A valine set in a loop, two residues along from a lysine, offered a small hydrophobic handle on the bacterial enamine deaminase RidA, the target of this 71-residue minibinder. Every structure and every verdict on binding below came from computation, and none from an experiment.

Target sequence: MTAVNPPTLAKAVGYSHAWEVQGGKILYLAGQVAFDKDSKVVGKGNIVAQFRQICENLRAVLQSRAGQMNDIVKLNIFVLDKADYQAHGKEIGAVYREYFGKHYPAMTLVEVKGLYDEDQGCLLEIEGVAILD

Starting binder sequence: SRYLNAEVAEEIKAKVREQLPDLFDSDAELQDYVDAFIDAMAAGNEGAIASFAMLFGLSPEEVERFRRRVQ

The two are predicted to dock like this:
């Protein structure tokens, strides 16, 4: 797998413009919210705690297939409140480095009008694509 | 002026080296990112500023202190 960051594009900051992959198994990751195994929200009102729980959930999916977080090549991050996400950027960045280290998938981050589970207190949702093997 | 931004750039690099010494593979890479961060602050590019702050591990307060010195 190779990160693709053309010098003719604006500098990618905390992500890559693309990932090139040849071979392997494609794992399409369903969107994760900050649910525990009983579908109870962890960290109500706390976007950093929810980001951490989502990373745990993604890691659990990958580990079930003998994968790791660095096998993820694409993330789509959907937030209800972009200002809240940005205000906690230092803490979210620290959690990110804990799970991904210096690995930067291709990423989309967007503010959305609603999440399916927002009434239960979910503040963000993350889906992605991993390449195993 | 460029020399004022040079002082801010050195302070940002020192902060990043202190907090996240392994973030970049070389001083040239760090310099390149810090220069881009200063350009984003000078242009008022709020999205880029937020992305750099997250990458560098800077709080909103720390960003604002640097930002005042770029403008």
């Amino acid at each position: 797998m190779t990160a693709v960051n053309p010098p003719t594009l604006a500098k990618a900051v905390g992500y890559s413009h693309a990932w090139e992959v040849q071979g392997g198994k494609i794992l399409y990751l369903a969107g994760q919210v900050a649910f525990d195994k009983d579908s109870k929200v962890v960290g109500k009102g706390n976007i950093v705690a929810q980001f951490r729980q989502i990373c745990e959930n993604l890691r659990a999916v990958l580990q079930s297939r003998a994968g790791q977080m660095n096998d993820i090549v694409k993330l789509n991050i959907f937030v209800l409140d972009k200002a809240d996400y940005q205000a906690h950027g230092k803490e979210i960045g620290a959690v990110y480095r804990e799970y991904f280290g210096k690995h930067y998938p291709a990423m989309t981050l967007v503010e959305v009008k609603g999440l399916y589970d927002e009434d239960q207190g979910c503040l963000l949702e993350i889906e992605g694509v991993a390449i195993l093997d | 002026s460029r020399y004022l931004n040079a002082e801010v750039a050195e302070e940002i690099k020192a902060k990043v080296r202190e907090q996240l010494p392994d973030l970049f593979d070389s001083d040239a890479e760090l310099q390149d990112y810090v220069d881009a961060f200063i350009d984003a602050m000078a242009a008022g590019n709020e999205g880029a500023i937020a992305s750099f702050a997250m990458l560098f591990g800077l709080s909103p307060e720390e960003v604002e202190r640097f930002r005042r010195r770029v403008q």

That valine was target V13, and binder helix 3 met it with S51, F52 and L55. The nearby target K11 formed a salt bridge with binder D32 and lay against Y33 and A36, all on helix 2. Binder M54 rested on a helical stretch of the target, while the binder loop carrying L20, D22 and D25 reached target R97 and K102. Each step mutated the running best, beginning with this design.

Step 1, Y33H, gave a far poorer predicted binder. On binder helix 2, the tyrosine had leaned on target K11 and hydrogen-bonded to the backbone of target A12. Histidine kept only the K11 contact, suggesting that the smaller, more polar ring fitted this loop less well.

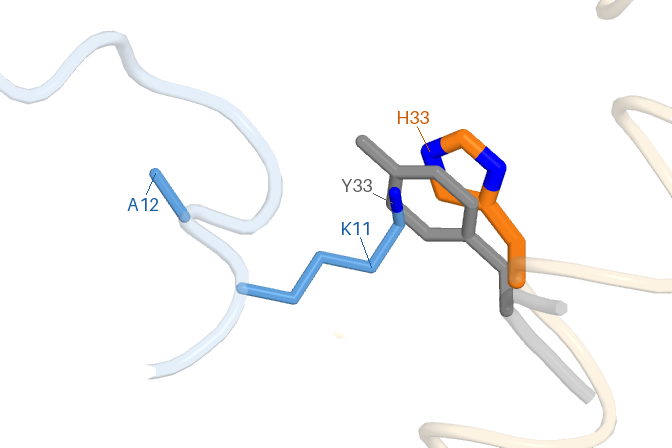
Y33H beside target K11 and A12, with the old side chain in gray, the new one in orange and target residues in blue. Here and below, any dashes link polar atoms that lie close in one sampled model; the text goes by what most predictions agree on, which may be fewer bonds.

Step 2, S59D, left the score essentially level and was not kept. Either side chain at this loop position only grazed target K90, so the added negative charge found no salt bridge. The hydrogen bond from binder Y33 to target A12 also vanished, which suggested that its loss alone did not explain step 1.

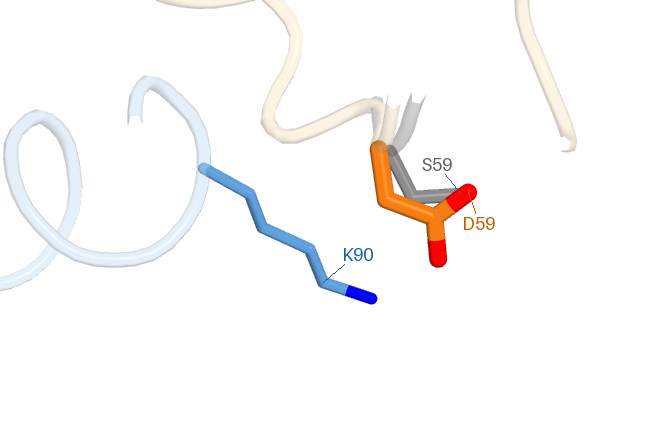
S59D near target K90.

In step 3, F24D was predicted to diminish binding sharply. The loop phenylalanine had made only glancing contact with target K102, yet the mutant could not be placed reliably on the target. The ring may have supported the binder's own loop, a job for which aspartate is ill suited.

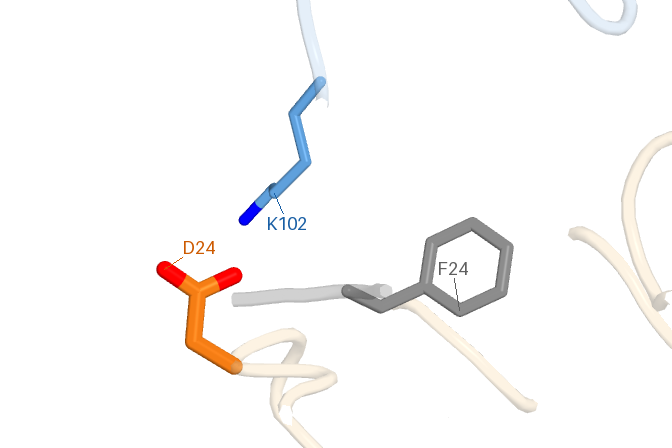
F24D near target K102, with the variant overlaid on the earlier design's pose.

Step 4, D25S, was expected to hurt. The aspartate in the binder loop had formed a salt bridge with target K102, whereas the short, neutral serine held no lasting contact. Binder A36 also came away from target K11. Loss of the charge pair was the likeliest cause.

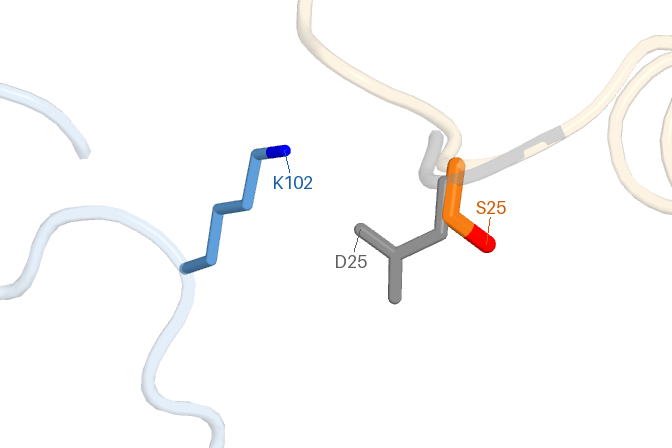
D25S and target K102.

Step 5, M54Q, produced a better predicted binder and became the running best. On helix 3, methionine had nestled against target Y85, G89 and I92, with its backbone hydrogen-bonded to target R97. Glutamine lay instead against target G89 and G93. Glycines leave a helix's backbone exposed, and a slender polar side chain may have suited that surface, although no new hydrogen bond appeared.

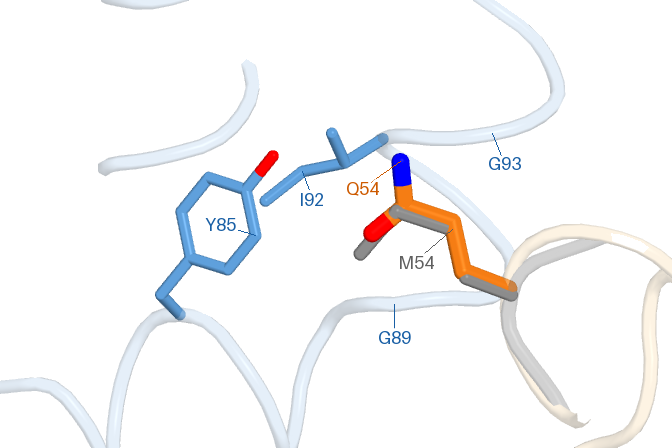
M54Q among target Y85, G89, I92 and G93.

Step 6 combined L20Y, L58K and S59L and was far inferior by the score. Binder L20 had rested on target R97, while L58 and S59, in another loop, skimmed target K90. No dependable pose emerged. A lysine near K90 could have been repelled, or a tyrosine crowded at R97, but the effects could not be separated.

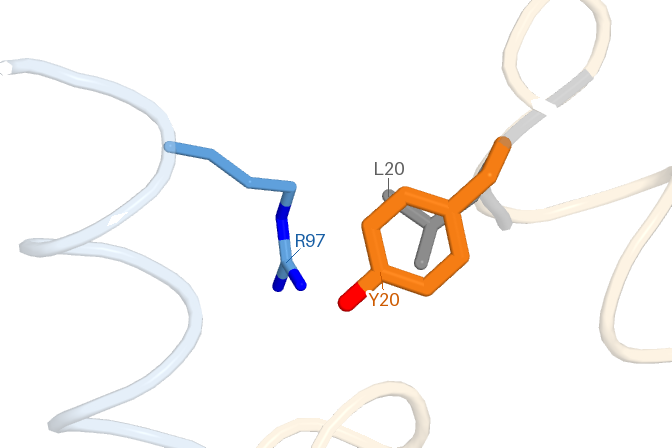
L20Y near target R97, superimposed on the earlier design's pose.

Together, K15V, Y33Q and F52H made a poorer predicted binder in step 7. Position 15 on binder helix 1 had no stable target contact in either form. Binder Q33 still touched target K11 but lacked the tyrosine's bond to A12, and binder H52 stayed on target V13. Replacing two aromatic side chains with more polar ones plausibly weakened the packing around this target loop.

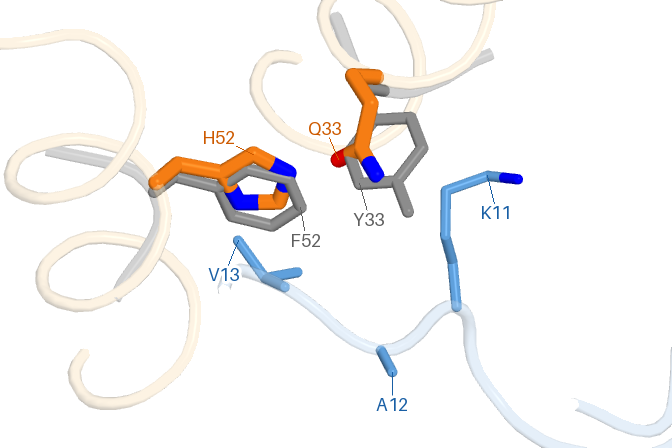
Y33Q and F52H beside target K11, A12 and V13.

In step 8, L20V, S51F and L58F were expected to hurt badly. The original residues had sat against target R97, against V13 and at the edge of K90, respectively, and the mutant's placement was uncertain. A phenyl ring may not have fitted where the small serine on helix 3 approached the target loop, though that mutation was never tested alone.

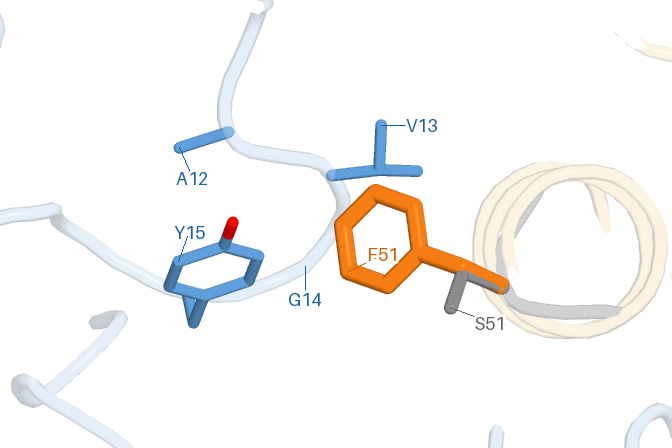
S51F with target A12, V13, G14 and Y15, laid onto the earlier design's pose.

Step 9, Q54H, was predicted to diminish binding greatly. Glutamine had fitted against target G89 and G93, but histidine yielded no trustworthy arrangement of the complex. Its rigid ring perhaps could not follow the target helix as the flexible glutamine and methionine had.

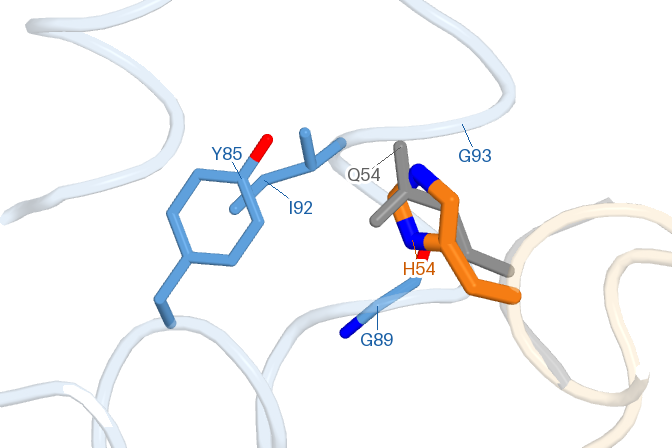
Q54H facing target Y85, G89, I92 and G93.

Step 10 brought in L23I, D25L and F52E, and the result was a much poorer predicted binder. Binder L23 had brushed target K102 and Y104, D25 had paired with K102, and F52 had covered target V13. The new pose was unresolved. Removing an acid beside a lysine and adding one beside a valine were both plausible liabilities.

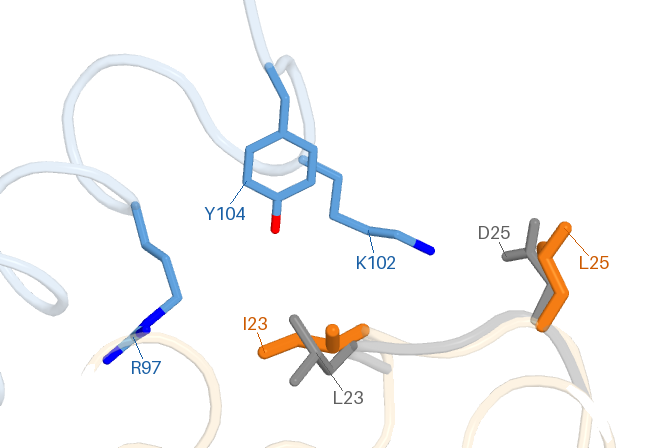
D25L and L23I near target R97, K102 and Y104, overlaid on the earlier design's pose.

By the score, step 11, with L20V, L23F and L58F, was far inferior. Binder V20 still met target R97, and F58 remained at the fringe of target K90. Binder F23 gained packing against target R97, K102 and Y104 and a backbone hydrogen bond to K102, while binder Y33 lost its bond to target A12. These contacts did not explain so large a drop.

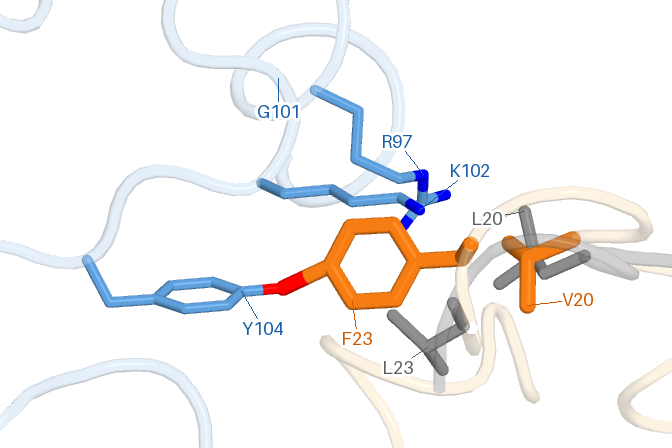
L23F and L20V among target R97, G101, K102 and Y104.

Step 12, L20A, was predicted to diminish binding. Leucine had lain along target R97, which alanine scarcely reached, and the backbone of binder L55 lost its hydrogen bond to the same arginine. The loop leucine may therefore have held R97 in position for helix 3.

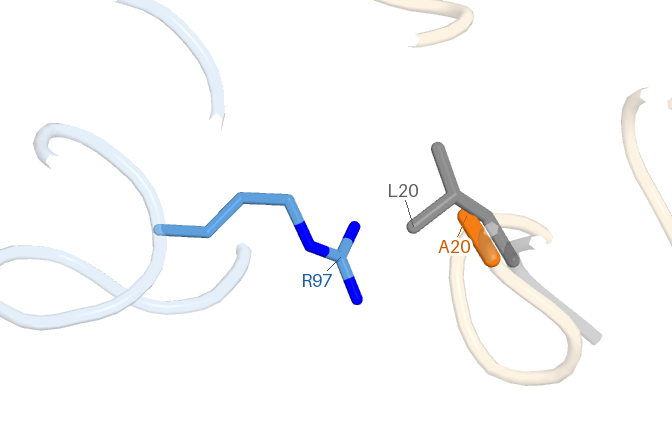
L20A beside target R97.

Y33Q alone, in step 13, was expected to hurt severely. The tyrosine's contacts with target K11 and A12 gave way to a complex too uncertain to interpret. Taken with Y33H, this pointed to a preference for a large aromatic ring along the lysine's hydrocarbon chain. Why the same mutation cost less in the combination of step 7 was unclear.

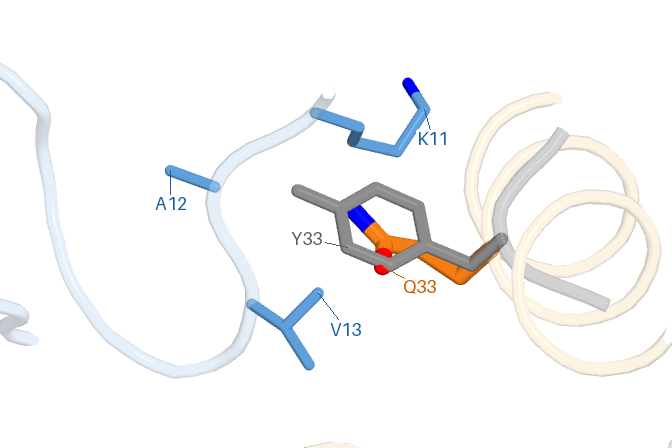
Y33Q with target K11, A12 and V13.

Step 14, F52W, made a far poorer predicted binder. On helix 3, tryptophan retained the phenylalanine's contact with target V13 and extended to target K11, while the bond between binder Y33 and target A12 disappeared. The larger ring may have intruded on the space where helix 2 met the target loop.

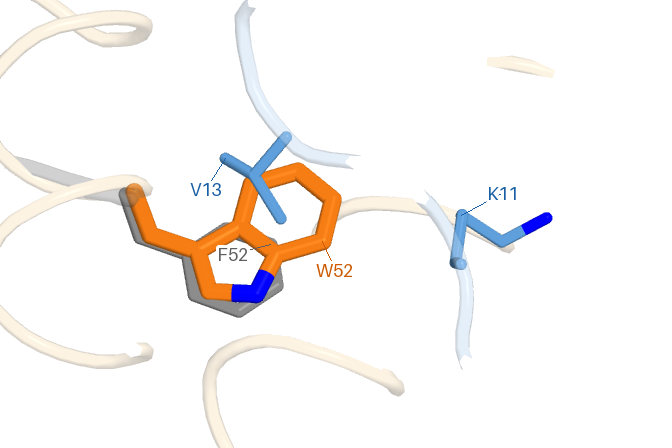
F52W against target K11 and V13.

Step 15 joined L20A and L55Q with the reversion Q54M and proved much inferior by the score. No convincing pose was found. Earlier steps had already favored leucine at binder position 20 and glutamine at 54. L55Q additionally put a polar amide where leucine had contacted target V13 and Y104, probably a poor match, although its own share was unknown.

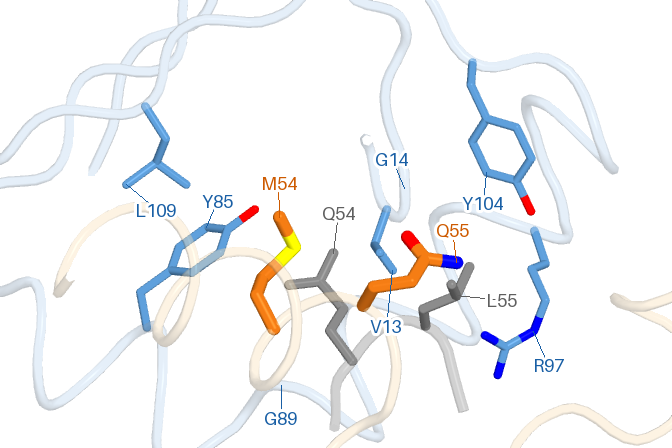
L55Q and Q54M with target V13, Y85, G89, R97 and Y104.

In step 16, D22E, F24Y and Q54D were predicted to diminish binding steeply. Binder D22 had hydrogen-bonded to target K102 through its backbone, with F24 close by, and Q54 had covered target G89 and G93. The mutant could not be positioned with confidence. A short, charged aspartate might have been costly against those glycines, but the loop mutations could also have contributed.

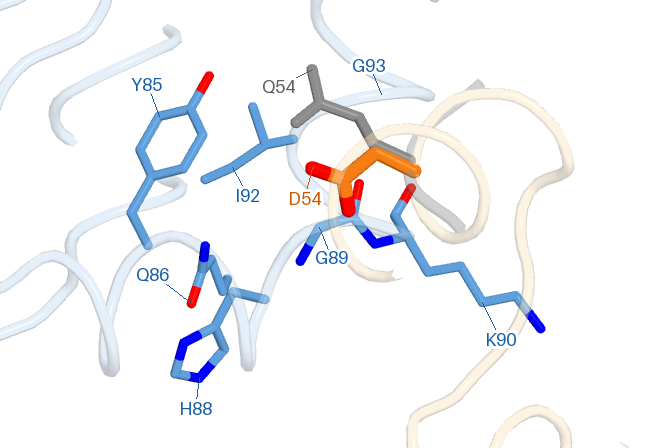
Q54D beside target Y85, G89, I92 and G93, superimposed on the earlier design's pose.

Step 17, with A48L, S51A and F56L, was predicted to boost binding, and all three mutations joined the running best. On helix 3, L48 reached target V13, where alanine had made no steady contact. A51 kept the serine's contact with V13 while shedding its hydroxyl, and position 56 had no lasting target contact before or after. A more hydrophobic enclosure of the valine was a reasonable explanation, though no single mutation could be credited.

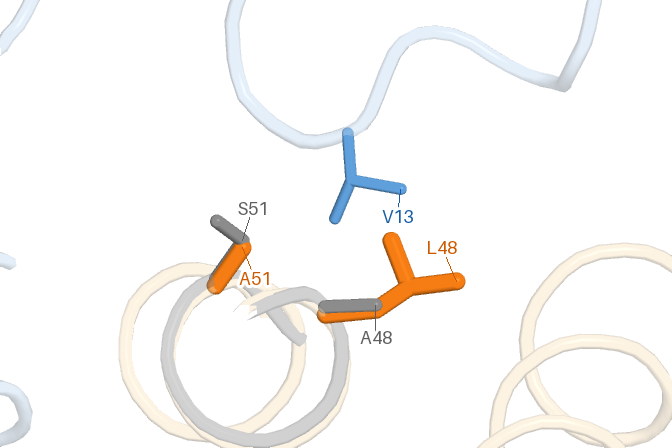
S51A and A48L around target V13.

Step 18, with K13A, F52H and S59D, made no appreciable difference to predicted binding and was not carried forward. Binder position 13 on helix 1 stayed out of steady contact, and H52 preserved the packing on target V13. Binder D59 now settled against target K90, but binder A36 left target K11 and binder Q54 lost a backbone hydrogen bond it had been making to target R97. Gains and losses may have cancelled.

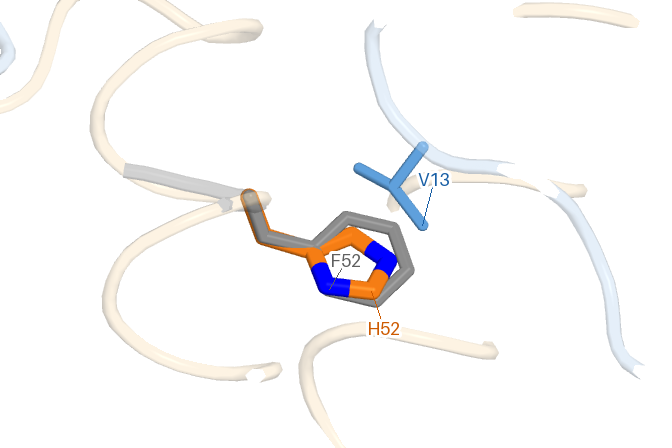
F52H next to target V13.

The best design overall came from step 17. It carried A48L, S51A, M54Q and F56L and was a far better predicted binder than the start, with a confidently modelled interface.

Final binder sequence: SRYLNAEVAEEIKAKVREQLPDLFDSDAELQDYVDAFIDAMAAGNEGLIAAFAQLLGLSPEEVERFRRRVQ

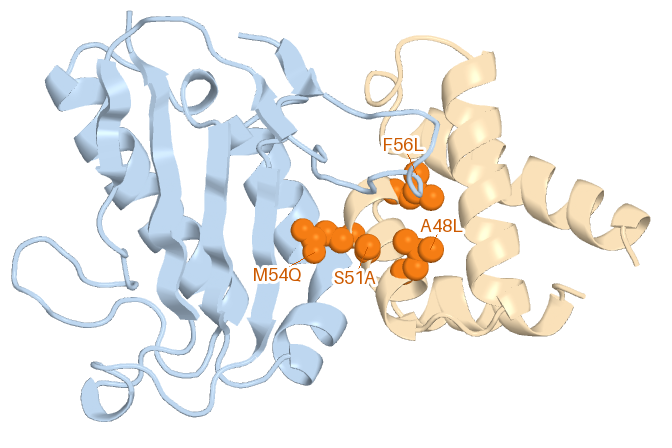
The final complex, with the target in pale blue, the binder in pale orange and side chains that differ from the start as orange spheres.

The predictions favored a hydrophobic cradle for target V13, built from binder L48, a small A51, F52 and L55, the last also touching target Y104. At binder position 52, histidine was tolerated in one combination, but tryptophan was strongly disfavored. Against target G89 and G93, position 54 did best with flexible, neutral glutamine, ahead of methionine and well ahead of histidine. Beside target K11, tyrosine was preferred at position 33, apparently for its packing, since the best design lacked its hydrogen bond to A12.

Around that core, the favored design kept binder L20 against target R97, and paired acidic D25, D32 and E62 with target K102, K11 and K90, respectively, though only D25 among those acids was tested. The predictions argued against trimming L20 to alanine, removing the charge at 25, replacing the F24 ring with an acid, or assuming that a bulkier side chain would help simply because it touched more of the target.